# Nanobody side chains at a histidine kinase interface

The target is a signal transduction histidine kinase dimerisation/phosphoacceptor domain-containing protein from unclassified Acidobacteriota.

Target sequence: MAPEAGSRPPQAPPDLGPDLSQAFHRLNNQLGVILANAELLEARLSDDTQRARAGLVVSGALDAISAVQELRRLIVISVPPAR

Starting nanobody binder, numbered sequentially along the chain: QVQLVESGGGSVQAGGSLRLSCAASGRLSRIYMWAWFRQAPGKERENVAVILRRRGGTYYAESVKGRFTISRDNAKNTVYLQMNSLKPEDTAVYYCAAADPYSDGNTLEELIDYWGQGTQVTVSS

Co-folded model of the target and the binder:
């Protein structure tokens, strides 16, 4: 939907075009690499303390992935979709 | 030591669904990460989805989130990729992949120790 002239919102939210989409893509990819390496590290550690620390990194990466997905959803809702 | 065999590929109209299967055999106790990758003609191979053993955590490439689901059936030693709302851009050879705990790398592909031979998925408009 194209905004009407003279009735457009004062300041449009951040651009969700190709640049923002690309940024989410890159962020998601890096979190995937972090997640995978942390899981494999946790699996090979024998020390309980070190393994527990790696597990916290795994959980944190999973939470970050979810948070990024939620952030994308919230931004999409706040910007009028193209038809 | 680990063999991965994909099945379930084929041709489907855009908007359709397919389910890929990956049967694993051999020394599976060492496998902590399973993944699907794909390679479209003239493009580099890219990760599609990952499933982790210990917590069942999943990761998806941005281009397939909400449309594809990776899952495991431990009793059958099989990993699945359910692909919904397929687009012509999803046309590719799909590879099952797996990694043991001693892998490391800067990319998801660099972590992979075992590859299947691939199964073709073709999505026509």
């Amino acid at each position: 939907m194209a905004p009407e002239a003279g009735s457009r919102p004062p300041q449009a939210p951040p651009d969700l075009g190709p640049d923002l989409s690309q940024a989410f893509h890159r962020l998601n990819n890096q979190l995937g690499v972090i997640l995978a390496n942390a899981e494999l590290l946790e699996a090979r550690l024998s020390d309980d303390t070190q393994r527990a620390r790696a597990g916290l990194v795994v959980s944190g990466a999973l939470d970050a992935i979810s948070a990024v997905q939620e952030l994308r959803r919230l931004i999409v809702i706040s910007v009028p979709p193209a038809r | 030591q680990v063999q991965l065999v994909e099945s379930g590929g084929g041709s489907v109209q855009a908007g359709g669904s397919l389910r890929l299967s990956c049967a694993a055999s051999g020394r599976l106790s060492r496998i902590y990460m399973w993944a699907w990758f794909r390679q479209a003609p003239g493009k580099e191979r890219e990760n599609v989805a990952v499933i982790l053993r210990r917590r069942g955590g999943t990761y998806y490439a941005e281009s397939v989130k909400g449309r594809f689901t990776i899952s495991r059936d431990n009793a059958k030693n099989t990993v699945y990729l359910q692909m919904n709302s397929l687009k012509p851009e999803d046309t590719a050879v799909y590879y099952c992949a797996a990694a043991d705990p001693y892998s490391d790398g800067n990319t998801l592909e660099e972590l992979i120790d075992y590859w299947g031979q691939g199964t073709q998925v073709t999505v026509s408009s």

All structures and binding outcomes here come from computational prediction and are not measurements.

## CDR2 and target Asn28

Trial 1. What does Y59E do in the binder's CDR2?

Prediction: Affinity decreases sharply. Tyr59 hydrogen-bonds to target Asn28 and Asn29 and rests against Asn28 and Gly32. With glutamate, no reliable binding arrangement emerges. A flexible, charged side chain probably cannot replace a ring lying over the helix at a glycine. The starting sequence remains the working design.

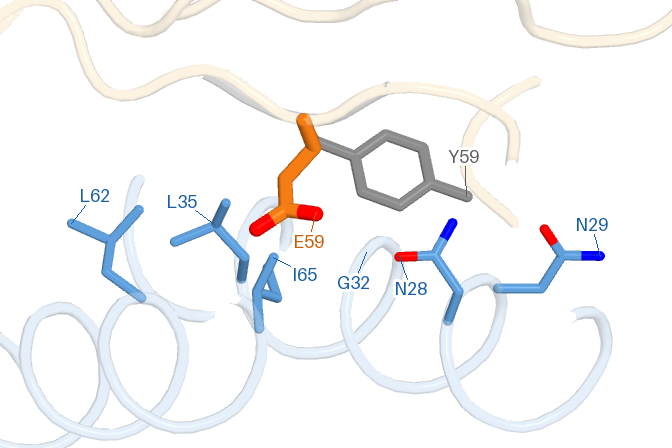
Y59E laid onto the earlier pose near target Asn28, Asn29 and Gly32, with the old side chain gray, the new one orange and target residues blue. The close-ups each come from a single predicted structure, whose polar contacts are dashed; some don't hold up in repeat predictions, and the text doesn't count them.

Trial 2. What about Y59W at the same position?

Prediction: Affinity increases greatly. Trp59 gives up the hydrogen bond to target Asn29, but bonds to both the side chain and backbone of Asn28 and still covers Gly32. Glycine leaves the helix surface exposed, which may suit the broader indole ring. Binder Arg55 also gains a salt bridge to target Glu39. Y59W enters the working design.

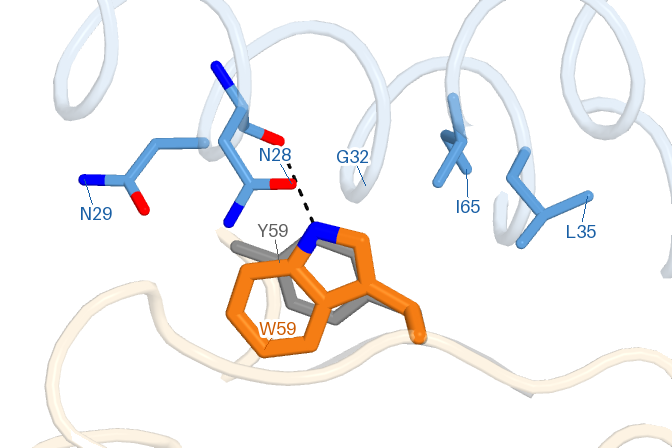
Y59W beside target Asn28, Asn29 and Gly32.

Trial 3. What happens when W59Y is paired with T107S in CDR3?

Prediction: The pair strongly destabilizes the complex. Tyr59 lacks tryptophan's hydrogen bond to the target Asn28 backbone, while residue 107 only grazes target Val33 in either form. Given trial 2, the return to tyrosine is the likely cause, though serine's share is unknown. Neither swap is kept.

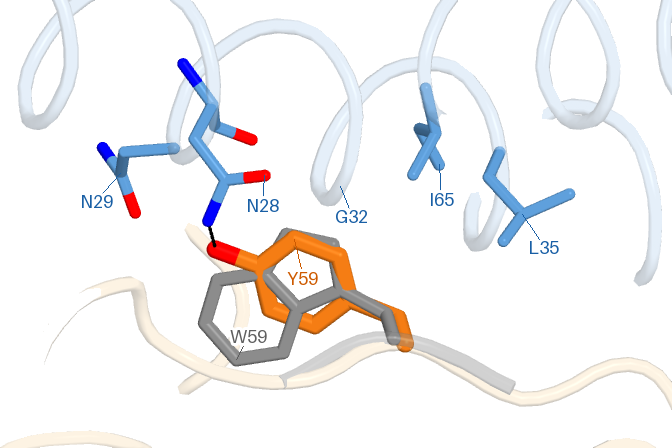
W59Y beside target Asn28 and Gly32.

## CDR2 and CDR3 along the helix face

Trial 4. How does L52F in CDR2 fare?

Prediction: The swap is tolerated, with no clear gain. Phe52 keeps leucine's contacts with target Leu35 and Glu39 and adds Ala36. However, binder Met33 loses Ala36, and binder Arg54 and Arg55 lose polar links to Glu39. These changes may cancel out. The working design keeps Leu52.

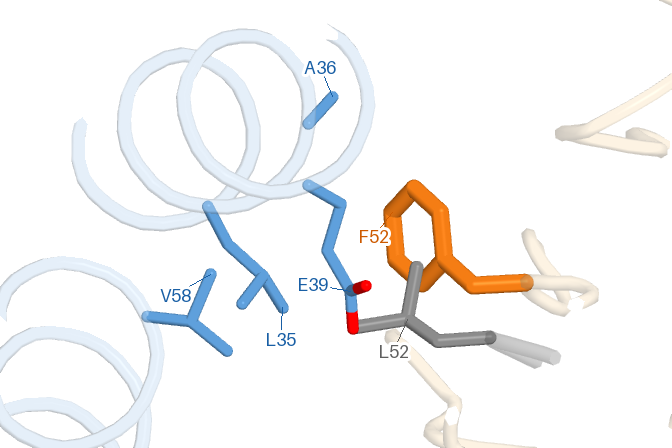
L52F with target Leu35, Ala36 and Glu39.

Trial 5. What follows from P101D and T107I, both in CDR3?

Prediction: Together they are very damaging. Pro101 sits against target Ala43 and Arg44, with a backbone hydrogen bond to Arg44. Asp101 only brushes Leu40 and Arg44, forming no salt bridge despite its charge. Ile107, like threonine, hardly reaches target Val33. Losing proline's fit is a plausible cause, but the swaps are not tested separately. Both are dropped.

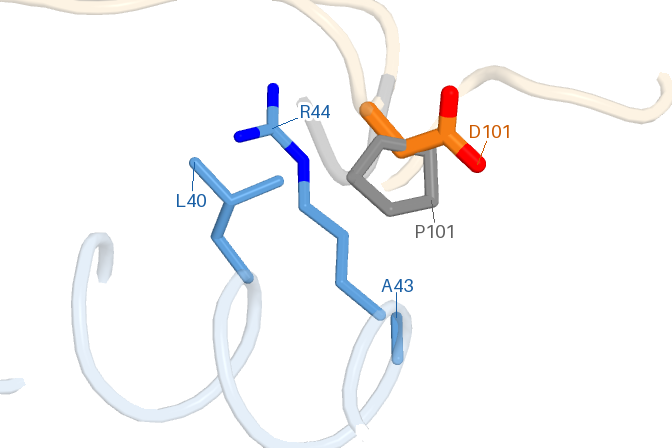
P101D near target Leu40, Ala43 and Arg44.

Trial 6. What is the effect of L108W in CDR3?

Prediction: Affinity decreases. Trp108 retains leucine's packing against target Gly32 and Val33, reaches Ala36 and hydrogen-bonds to Asn29. Meanwhile, binder Leu111 loses Ala36, and binder Arg54 approaches the like-charged target Arg51. Those shifts may outweigh the local gains. Leu108 stays in the working design.

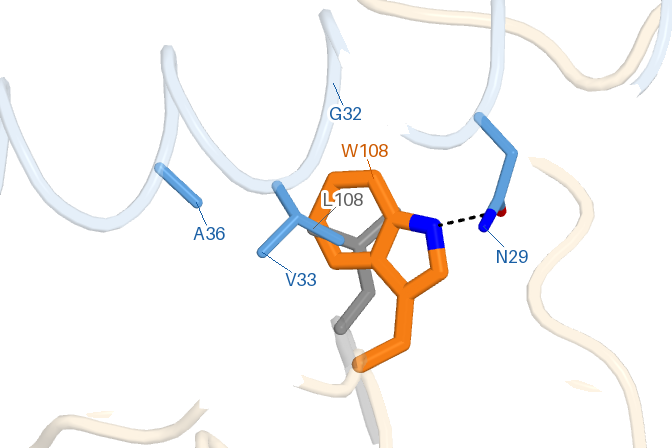
L108W with target Asn29, Gly32, Val33 and Ala36.

Trial 7. Does S103T in CDR3 make a difference?

Prediction: The swap is harmless, leaving affinity about the same. Ser103 skims target Asn37, Leu40 and Arg44, and Thr103 skims only Leu40. Binder Tyr102 loses its backbone hydrogen bond to Arg44 without evident cost. This peripheral position seems to have room for a methyl group, but the swap is not adopted.

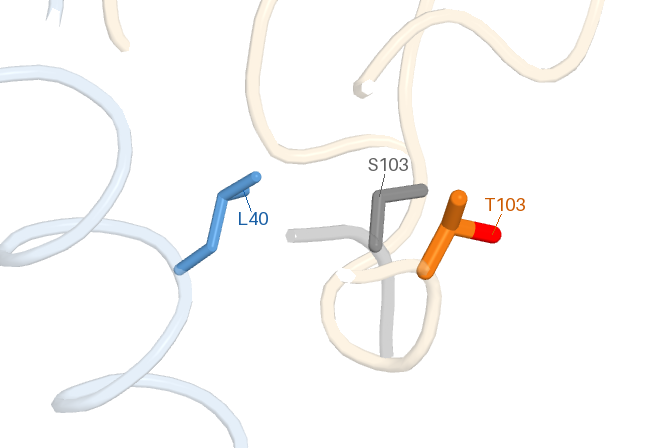
S103T near target Leu40.

Trial 8. What does T58F do in CDR2?

Prediction: It greatly destabilizes the complex. Thr58 has only glancing contact with target Leu35 and Leu62, and Phe58 only with Leu62. The contacts do not explain so large a loss; threonine may help shape the strand carrying binder Trp59. Thr58 is retained.

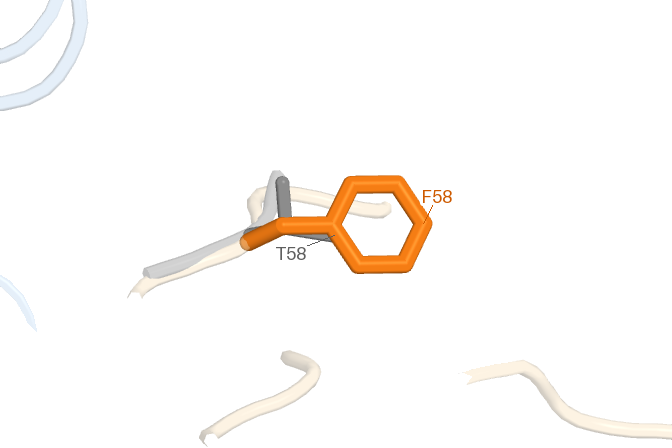
Close-up of T58F, with no target residue near enough to be drawn.

Trial 9. What happens when L52F and L108W are combined?

Prediction: The pair is advantageous, although neither swap is helpful alone. Both rings reach target Ala36, and Trp108 again hydrogen-bonds to Asn29. Unlike in trial 6, binder Arg54 does not move toward target Arg51. The rings may fit the helix better together, though the contacts do not settle why. Both join Y59W in the working design.

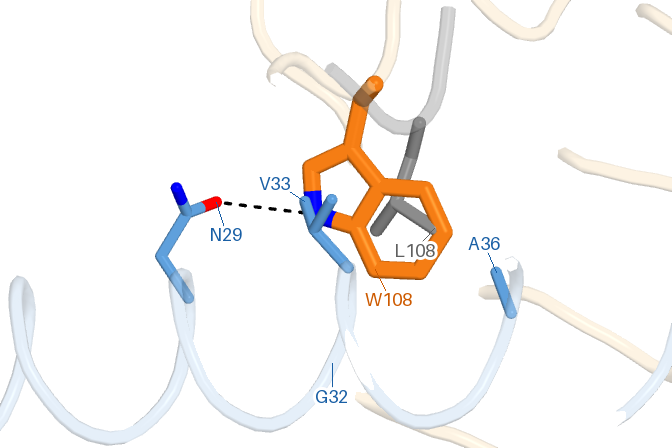
L108W in the double swap, beside target Asn29, Gly32, Val33 and Ala36.

## Around target Asn28 and Asn37

Trial 10. How does the binder respond to W59D with D104Y in CDR3?

Prediction: Affinity decreases steeply. No dependable pose is found. Trp59 had engaged target Asn28 and Gly32, whereas Asp104 lay only loosely by Asn37 and Arg44. The result echoes the acidic swap in trial 1, but Tyr104 could also contribute. The working design is unchanged.

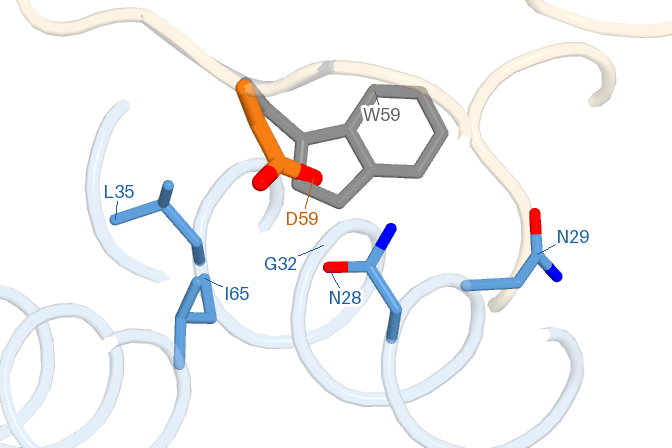
W59D laid onto the earlier pose near target Asn28 and Gly32.

Trial 11. What comes of L111R in CDR3?

Prediction: The swap is very harmful. In the working design, Leu111 lightly touches target Val33, Ala36, Asn37 and Leu40. Arg111 hydrogen-bonds to Asn37, but the backbone bonds from binder Gly105 to Asn37 and binder Tyr102 to target Arg44 disappear. A long, charged side chain probably disturbs CDR3 on this largely nonpolar patch. Leu111 stays.

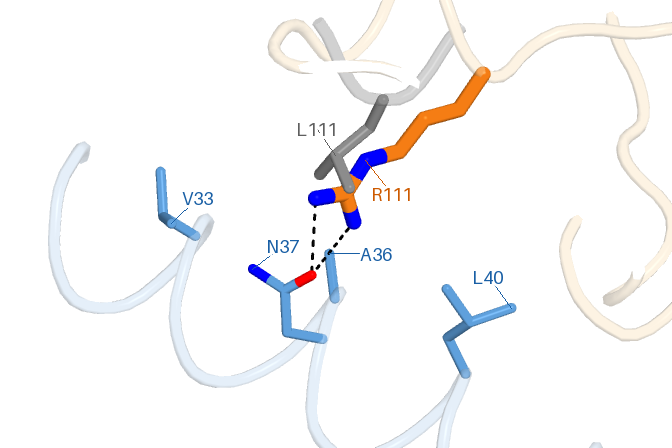
L111R with target Val33, Ala36, Asn37 and Leu40.

Trial 12. What do W59H and P101Y do together?

Prediction: They strongly destabilize the complex. The binder shifts position, leaving His59 without a lasting target contact. Tyr101 lands on target Gly32, Leu35 and Ile65, away from proline's site at Ala43 and Arg44. Binder Glu62 loses its salt bridge to target Arg72. Two anchors change at once, so neither can take sole blame. Both swaps are discarded.

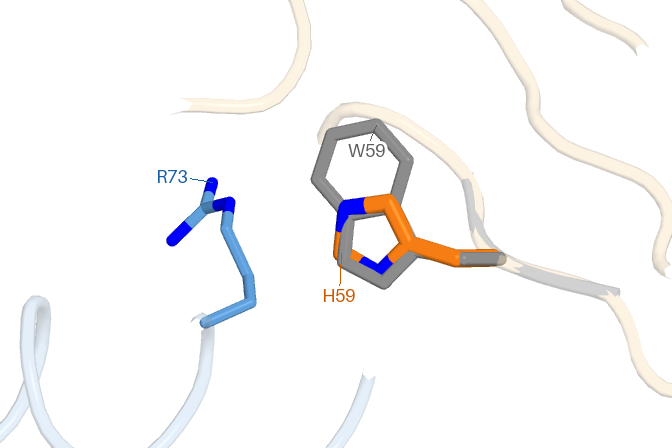
W59H near target Arg73, with the old binder laid onto the new pose.

Trial 13. How does W59Q fare by itself?

Prediction: Affinity decreases by a wide margin. Gln59 leaves target Asn28 and Gly32 for Leu35 and Ile65. Binder framework residues Tyr60, Glu62 and Lys65 also lose contacts with Asn28. Glutamine can form hydrogen bonds, so the broad ring is probably what holds this region in place. Trp59 remains.

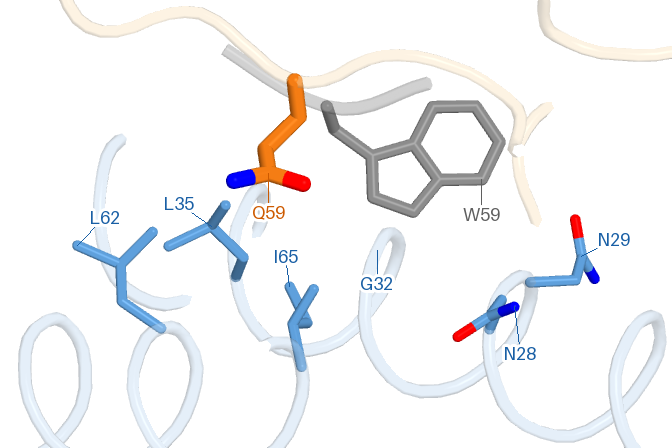
W59Q among target Asn28, Gly32, Leu35 and Ile65.

Trial 14. What is the result of G105F in CDR3?

Prediction: The swap is severely damaging. Gly105 hydrogen-bonds through its backbone to target Asn37, whereas Phe105 scarcely meets that residue. Having no side chain probably lets the loop bend and approach closely here. The working design keeps glycine.

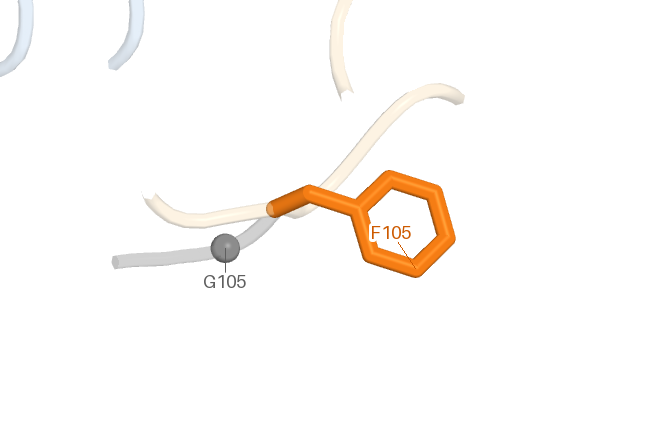
Close-up of G105F, with no target residue within drawing range.

## Around target Glu39 and Arg44

Trial 15. What does Y32F do in CDR1?

Prediction: It is harmful. Tyr32 lies against target Ala43, while Phe32 contacts Glu39 and Leu40 instead. Binder Pro101 and Tyr102 both lose backbone hydrogen bonds to target Arg44. The hydroxyl may help position the ring and neighbouring CDR3, though it shows no hydrogen bond to the target. Tyr32 is kept.

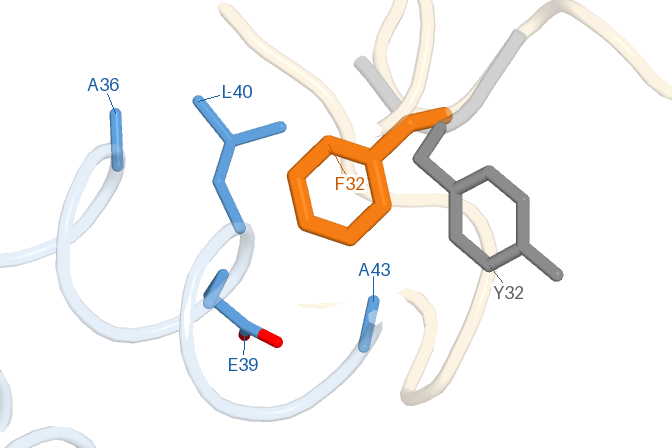
Y32F near target Glu39, Leu40 and Ala43.

Trial 16. What about G57N in CDR2?

Prediction: The swap stabilizes the complex. Gly57 makes no consistent target contact, whereas Asn57 hydrogen-bonds to target Glu39 and nestles against Leu62. Its short amide seems to fill unused space and give the carboxylate a partner, with no other contacts lost. G57N is carried into the working design.

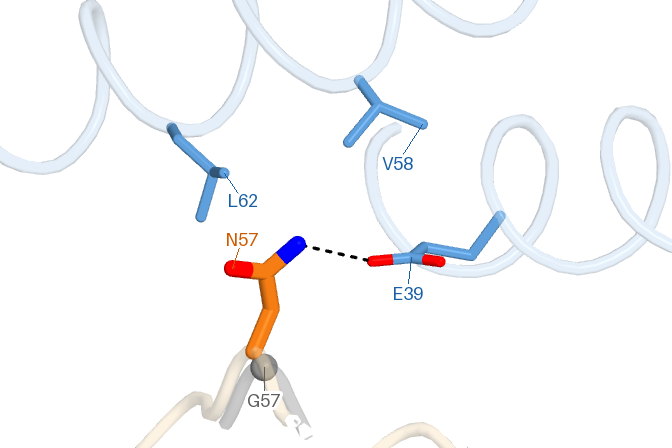
G57N with target Glu39, Val58 and Leu62.

Trial 17. What effect does Y102R have in CDR3?

Prediction: It is tolerated, with affinity essentially unchanged. Arg102 still lies along target Arg44 despite their like charges, although binder residues 101 and 102 lose their backbone hydrogen bonds to it. Arginine's long chain may substitute for the ring's packing. Tyr102 stays.

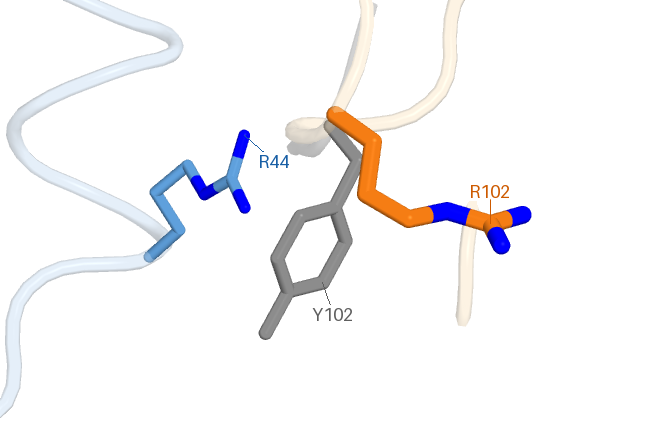
Y102R beside target Arg44.

## The whole interface

The best design overall comes from trial 16 and carries L52F, G57N, Y59W and L108W. Its modelled interface is confident, and its predicted affinity is far higher than that of the starting binder.

Final sequence: QVQLVESGGGSVQAGGSLRLSCAASGRLSRIYMWAWFRQAPGKERENVAVIFRRRGNTWYAESVKGRFTISRDNAKNTVYLQMNSLKPEDTAVYYCAAADPYSDGNTWEELIDYWGQGTQVTVSS

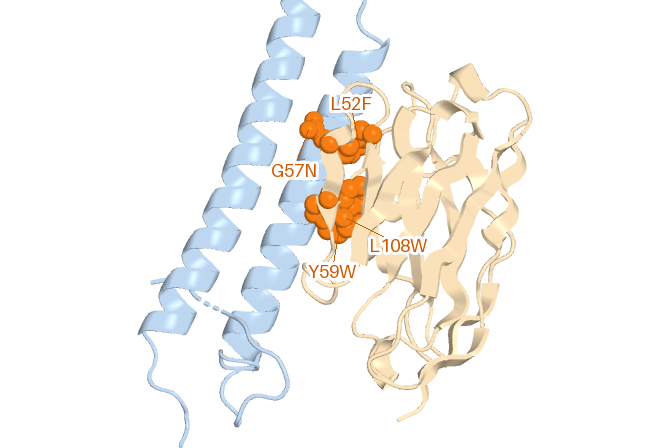
The final complex, with the target pale blue, the binder pale orange and side chains that differ from the start as orange spheres.

The predictions favor broad aromatic side chains along the target helix from Asn28 to Ala36. Binder position 59 is the clearest case: tryptophan, covering target Gly32 and hydrogen-bonding to Asn28, outperforms every alternative tried. Binder Phe52 and Trp108 meet target Ala36 and are favored only as a pair.

Polar contacts surround this core. A short amide at binder position 57 suits target Glu39, and glycine at 105 allows a backbone bond to target Asn37. Binder Tyr32 and Pro101 hold the end near target Ala43 and Arg44. The model also retains salt bridges from binder Arg54 and Arg55 to target Glu42, and from binder Glu62 to target Arg72, though no trial swaps these residues.

In the binder, the predictions argue against smaller or acidic residues at 59, phenylalanine at 58 or 105, arginine at 111 and removal of the Tyr32 hydroxyl. Positions 102 and 103 each tolerate the one swap tried. An extra contact is favored only when the surrounding interface can accommodate it.